Q: The target is the putative quinol monooxygenase YgiN, from Pseudomonadota.

Target sequence: MIHVVAIITTEAGKRAEVLEAFAKIVPLVHAESGCIEYQPVTDADGAGSNQTPLGPDTFIVAEKWASMDELKAHSASDHMAEYARTVKGLIAGRKVHILN

Starting minibinder: QPLSEEERERQKRRFARLMRETFREQFRRLGLPVDEEKIEDAVDAYGPSFAKLSDDEQQSRLRNLERYLRELQ

Folding the sequences together gives this model.
Amino acid sequence: MIHVVAIITTEAGKRAEVLEAFAKIVPLVHAESGCIEYQPVTDADGAGSNQTPLGPDTFIVAEKWASMDELKAHSASDHMAEYARTVKGLIAGRKVHILN
Amino acid sequence: QPLSEEERERQKRRFARLMRETFREQFRRLGLPVDEEKIEDAVDAYGPSFAKLSDDEQQSRLRNLERYLRELQ
Repeated sequence: MIHVVAIITTEAGKRAEVLEAFAKIVPLVHAESGCIEYQPVTDADGAGSNQTPLGPDTFIVAEKWASMDELKAHSASDHMAEYARTVKGLIAGRKVHILN
Repeated sequence: QPLSEEERERQKRRFARLMRETFREQFRRLGLPVDEEKIEDAVDAYGPSFAKLSDDEQQSRLRNLERYLRELQ
């Protein structure tokens, strides 16, 4: 079981556009071998003082993969390459934590 | 054993249906407008890629998508 937390910061005001592009490939990722969880998430409403906000230009992708080989195959997929091309110039930062 | 033409056609229709359902759910969860025209455009864009997969790969992807949607319920 591989846990991944991908923290994506977009250029100011570009998150909705990036999320739309990302949402289009999510079904394809769930169709991949070894995908257990793959969900883009943003700040929840109503959490109050318990929340450390991500802010308006950041989202997280919460992932679980059955194996490292399957995670690597995911990273090399055509639909992830298409996503990367679509959002080129819209991403300010990307931090990926691969955990067990 | 290779699938018949009728079986391949059923798999393409099933893939399109599962993609639409998953697409709607993702747009809804992200607070993005659910636009049926955009959903159909995306399904049409990925249809040729699915059709090029081997019979076994198509079946595997359909099983994975169906499991995902079942877990959402």

A: Every structure and outcome here is predicted by a model, and no binding has been measured.

Q: What does lysine in place of the binder's Ala45 do?

A: It outperforms the starting design in silico and becomes the parent sequence. Ala45, on helix 2, has no stable contact, whereas the longer, positive lysine reaches target Glu82 and forms a salt bridge, a likely source of the gain. Binder Tyr46 also settles against target Ile25 and Glu82.

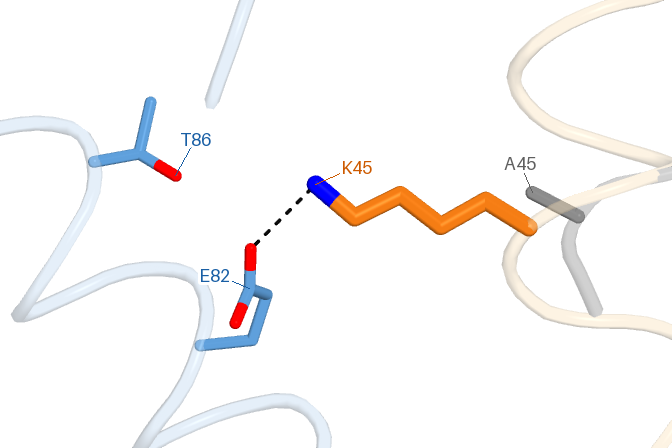
Lysine (orange) in place of binder Ala45 (gray), with target Glu82 and Thr86 in blue. Here and below, any dashes link polar atoms that lie close in one sampled model; the text follows the consensus of the predictions, so the two can differ.

Q: And alanine in place of binder Glu25?

A: This underperforms the parent sequence in silico and is dropped. Glu25, on helix 1, has no lasting contact with the target, and the variant cannot be placed reliably, so contacts do not explain the loss.

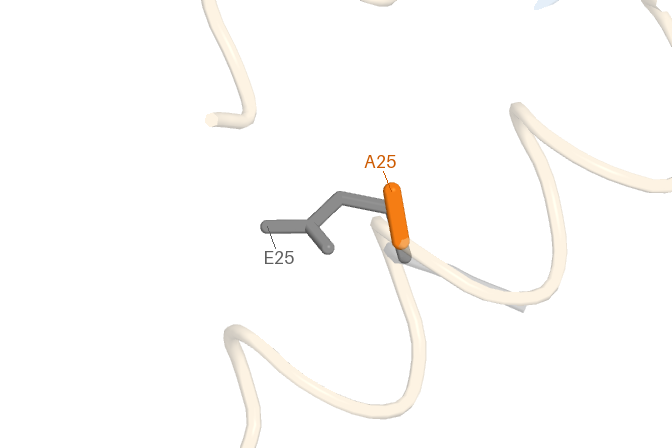
Alanine in place of binder Glu25, overlaid on the earlier design's pose.

Q: What about tryptophan in place of binder Tyr68?

A: The mutation underperforms in silico, so tyrosine stays. Tyr68, on helix 3, rests against target His30, while the variant has no dependable binding pose. The larger ring may be hard to accommodate in this parent sequence.

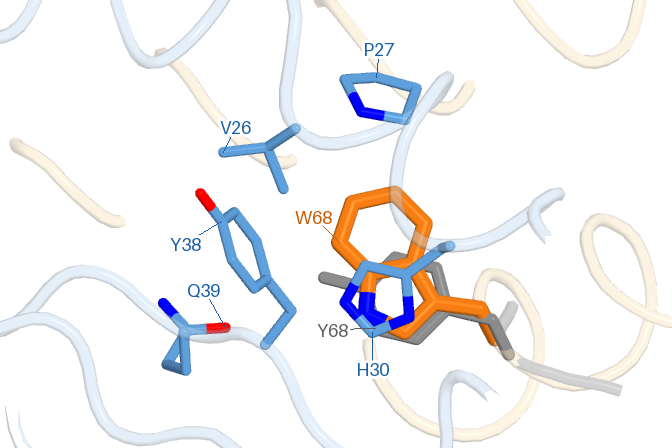
Tryptophan in place of binder Tyr68, near target Val26, Pro27, His30, Tyr38 and Gln39.

Q: The next step puts phenylalanine in place of binder Leu30, histidine in place of Asn64 and arginine in place of Tyr68. How does it fare?

A: It underperforms by a wide margin in silico and is discarded. In the parent sequence, Leu30 touches target Leu19 and Pro40, Asn64 hydrogen-bonds to the target backbone at Ala31 and Glu32, and Tyr68 meets target His30. The variant's placement is uncertain, and no single mutation can be blamed.

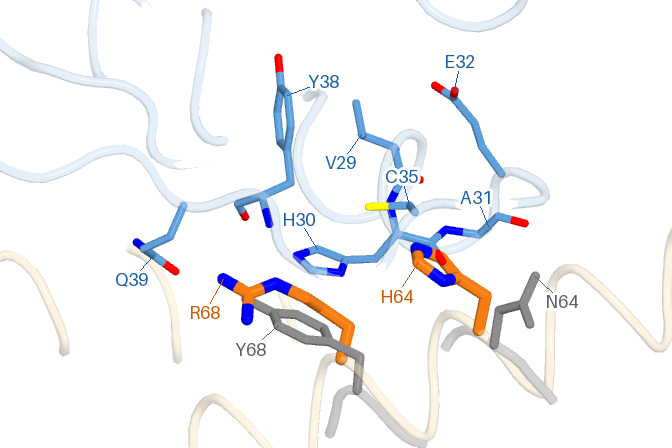
Histidine and arginine in place of binder Asn64 and Tyr68, overlaid on the earlier pose near target His30, Ala31, Glu32 and Tyr38.

Q: What happens with valine in place of binder Met19?

A: In silico it underperforms heavily, and methionine is retained. Met19, on helix 1, only grazes target Pro27 and Leu28, yet the variant has no trustworthy pose. Such light contacts hardly explain the loss, though valine's shorter reach and weaker preference for helices may contribute.

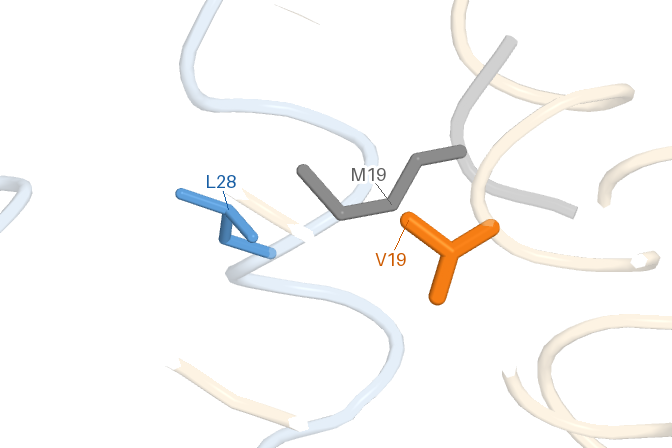
Valine in place of binder Met19, beside target Leu28.

Q: How about aspartate in place of binder Arg29, with arginine in place of both Lys38 and Asn64?

A: The result is about level in silico, so the parent sequence stands. Position 29 brushes target Gln39 either way, and Arg38 preserves the salt bridge to target Glu20. Arg64 trades backbone hydrogen bonds for wider packing along target Ala31, Glu32 and Ser33. Gains and losses may cancel.

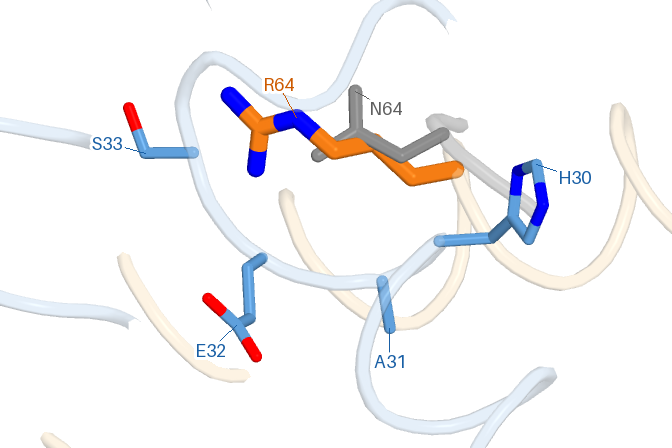
Arginine in place of binder Asn64, with target His30, Ala31, Glu32 and Ser33.

Q: And tryptophan in place of binder Lys45?

A: That underperforms in silico, and lysine stays. Tryptophan still lies against target Glu82 but cannot form the salt bridge, which suggests that charge matters here beyond simple contact. Binder Asn64 also loses its hydrogen bond to the backbone of target Glu32.

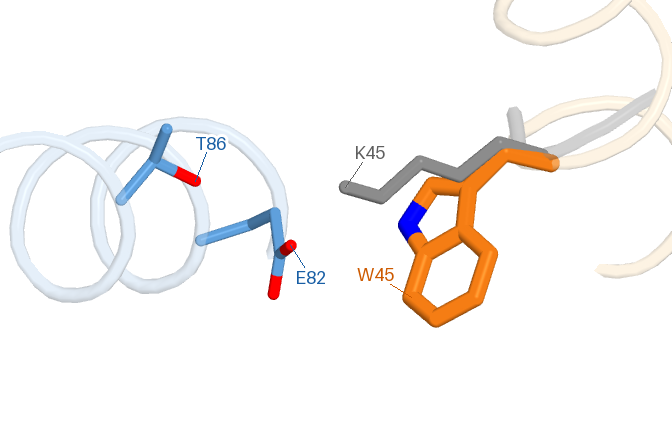
Tryptophan in place of binder Lys45, near target Glu82 and Thr86.

Q: What comes of alanine in place of binder Glu9, glycine in place of Phe23 and methionine in place of Gln26?

A: Together they greatly outperform the parent sequence in silico, and all three helix 1 mutations are carried forward alongside Lys45. Gln26 touches target Val26 and hydrogen-bonds to target Gln39, while Met26 lies across a nonpolar patch of target Ala23, Val26 and Pro40, a good match for its flexible, oily side chain.

Binder Phe23 covers target Lys24 and Pro27, but glycine only skims the proline. Removing the ring may free target Lys24, which now meets binder Lys38 and forms a salt bridge with binder Asp41, although Lys38 loses its bridge to target Glu20. Position 9 has no stable contact before or after. The credit cannot be divided among the mutations.

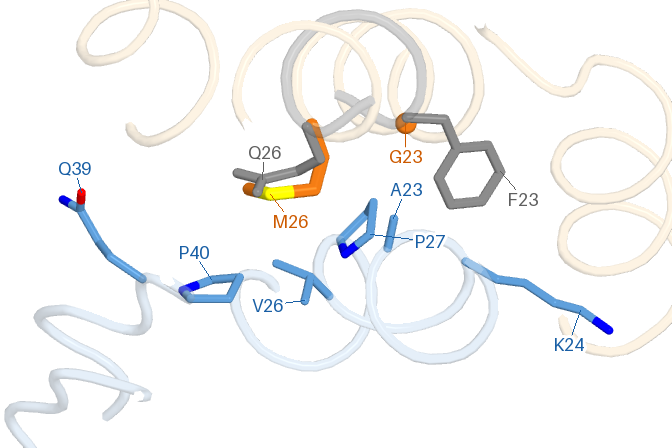
Methionine and glycine in place of binder Gln26 and Phe23, with target Ala23, Lys24, Val26, Pro27, Gln39 and Pro40.

Q: What does phenylalanine in place of binder Leu30 do by itself?

A: It underperforms sharply in silico and is not kept. The ring retains leucine's contacts with target Leu19 and Pro40 and adds target Ala23, but binder Met26 comes off target Pro40 and binder Met19 off target Pro27. The extra bulk probably disturbs how helix 1 sits.

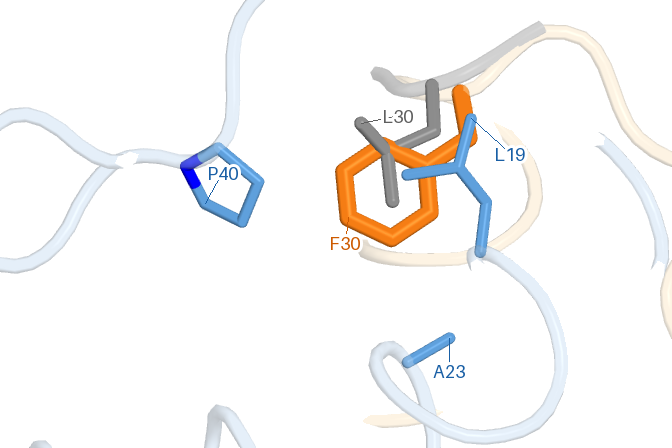
Phenylalanine in place of binder Leu30, among target Leu19, Ala23 and Pro40.

Q: And tryptophan in place of binder Tyr68, on the current parent sequence?

A: This time it outperforms in silico and joins the parent sequence. Where tyrosine contacts target His30, the broader ring also spreads over the target's strand at Ile36, Glu37, Tyr38 and Gln39. Only the three helix 1 mutations separate this step from the earlier attempt. Perhaps losing binder Gln26's bond to target Gln39 opens room, but no variant tests that alone.

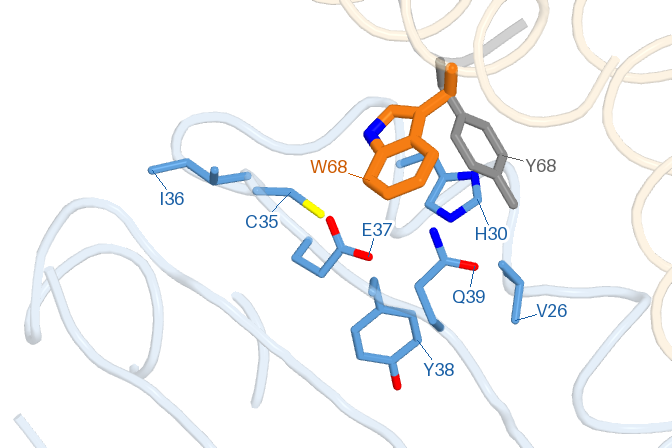
Tryptophan in place of binder Tyr68, with target His30, Ile36, Glu37, Tyr38 and Gln39.

Q: What about threonine in place of binder Ala42?

A: It roughly matches the parent sequence in silico, so alanine remains. Threonine keeps the contact with target Lys24, hydrogen-bonds to its backbone and reaches target Leu28. Meanwhile binder Leu65 loses target Pro27, which may offset those additions.

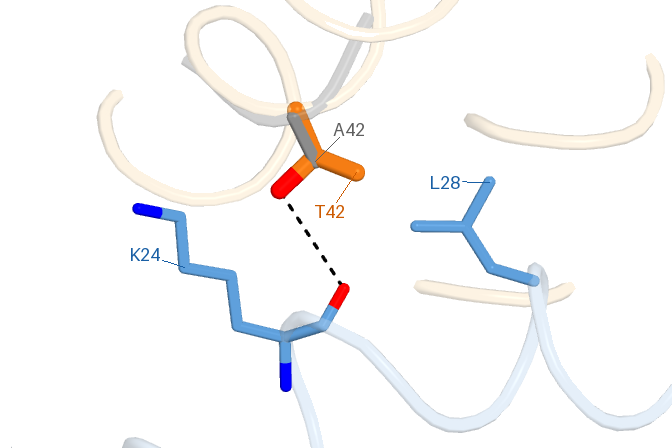
Threonine in place of binder Ala42, beside target Lys24 and Leu28.

Q: How does glutamate in place of binder Arg67 fare?

A: The variant underperforms in silico and is set aside. Arg67, on helix 3, hydrogen-bonds to the backbone of target Cys35, whereas glutamate makes no persistent contact. Being shorter and unable to donate a hydrogen bond, it presumably cannot replace that link.

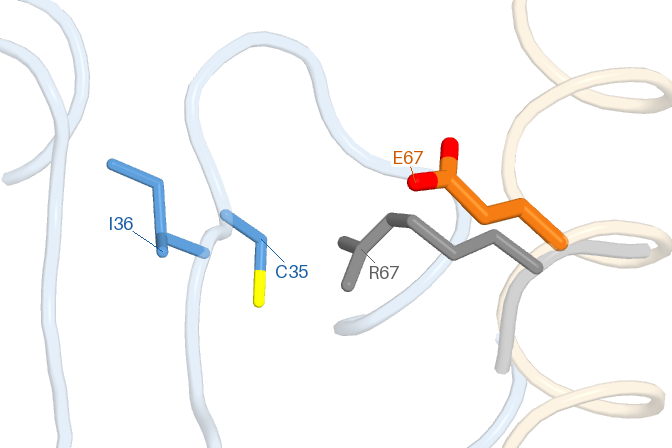
Glutamate in place of binder Arg67, near target Cys35 and Ile36.

Q: Next come glutamate in place of binder Lys38, tryptophan in place of Lys45 and leucine in place of Trp68. What happens?

A: The combination strongly underperforms in silico, leaving the parent sequence unchanged. Glu38 gains a salt bridge to target Lys24, but binder Asp41 loses its own. Trp45 gives up target Glu82, and Leu68 touches target Pro27 and His30 without reaching the strand. Any of these losses could contribute.

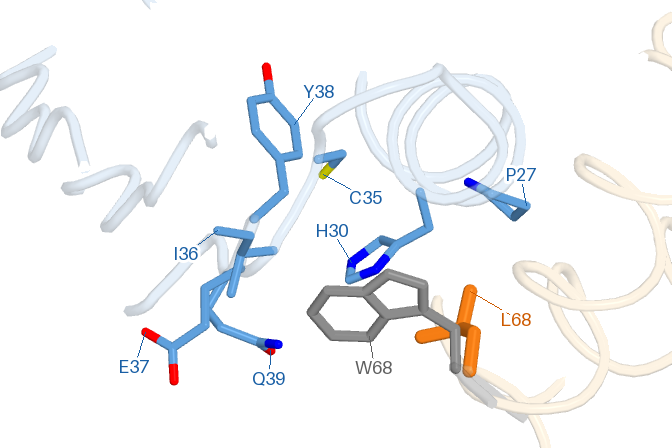
Leucine in place of binder Trp68, with target Pro27, His30 and Cys35 through Gln39.

Q: And isoleucine in place of binder Thr22, arginine in place of Asn64 and leucine in place of Trp68?

A: This step also underperforms severely in silico and is dropped. Isoleucine sits against target Pro27, as threonine does. Arg64 keeps the backbone bond to target Ala31 but loses the one to Glu32, and Leu68 holds only target His30. Both Leu68 variants lose the strand, making it a plausible cause, though neither isolates it.

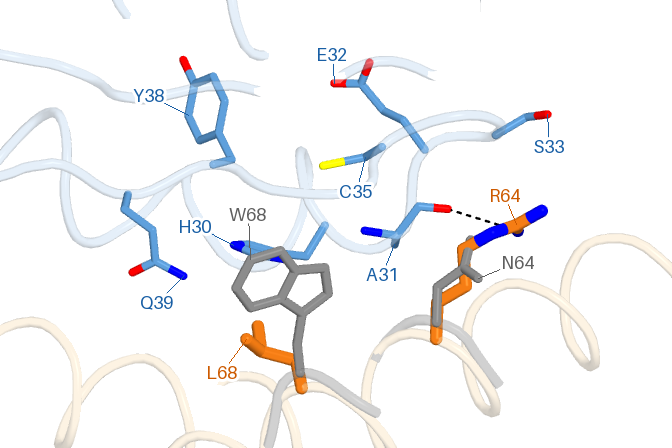
Arginine and leucine in place of binder Asn64 and Trp68, near target His30, Ala31, Glu32, Tyr38 and Gln39.

Q: What does methionine in place of binder Leu32 do?

A: In silico it underperforms by a large margin, so leucine stays. From a loop, Leu32 nestles against target Ala16, Leu19 and Glu20. Methionine loses Ala16, and the salt bridge from binder Asp41 to target Lys24 disappears. Leucine's branched shape may help seat the neighbouring helix.

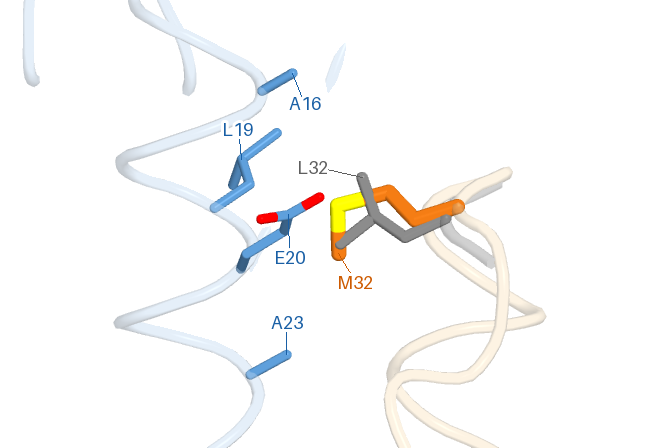
Methionine in place of binder Leu32, with target Ala16, Leu19, Glu20 and Ala23.

Q: What about tyrosine in place of binder Leu30, tryptophan in place of Ala42 and histidine in place of Tyr46?

A: These greatly underperform in silico and are not kept. In the parent sequence, Leu30 meets target Leu19 and Pro40, and Ala42 meets target Lys24. Tyr46 lies against target Leu28, His79 and Glu82, hydrogen-bonding to the glutamate. The variant has no reliable pose. Crowding by the larger rings is plausible, as is the loss of Tyr46's contacts.

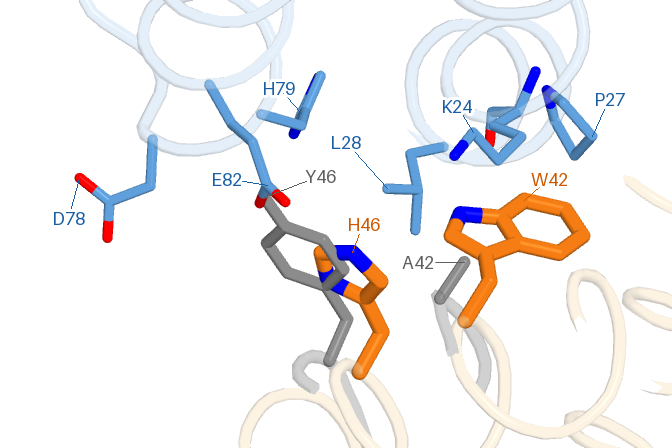
Histidine and tryptophan in place of binder Tyr46 and Ala42, overlaid on the earlier pose near target Lys24, Leu28, His79 and Glu82.

Q: Which design comes out best overall?

A: It is the binder carrying Ala9, Gly23, Met26, Lys45 and Trp68. It far outperforms the start in silico, and its interface is predicted with confidence.

Final sequence: QPLSEEERARQKRRFARLMRETGREMFRRLGLPVDEEKIEDAVDKYGPSFAKLSDDEQQSRLRNLERWLRELQ

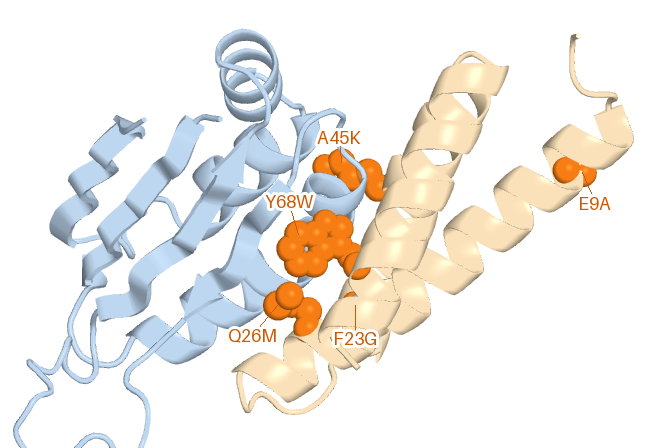
The whole final complex, with the target pale blue, the binder pale orange and side chains that differ from the start as orange spheres.

Q: What does this target want from a binder?

A: The predictions favor closely fitted nonpolar side chains along the target helix from Ala16 to Leu28 and at nearby Pro40. The binder supplies Met19, Phe27, Leu30 and Leu32, plus Met26 in combination with Gly23 and Ala9. On helix 2, they favor complementary charges, with Lys45 facing target Glu82 and Asp41 facing target Lys24, alongside Tyr46, though neither Asp41 nor Tyr46 is mutated alone. On helix 3, Asn64 and Arg67 hydrogen-bond to the target backbone, and Trp68 covers target His30 and the adjacent strand, helping only once helix 1 has changed.

The predictions disfavor aromatic rings at binder position 30, valine at 19, methionine at 32, alanine at 25, tryptophan at 45, glutamate at 67 and combinations with leucine at 68. An added contact appears to be worth little when it unseats others.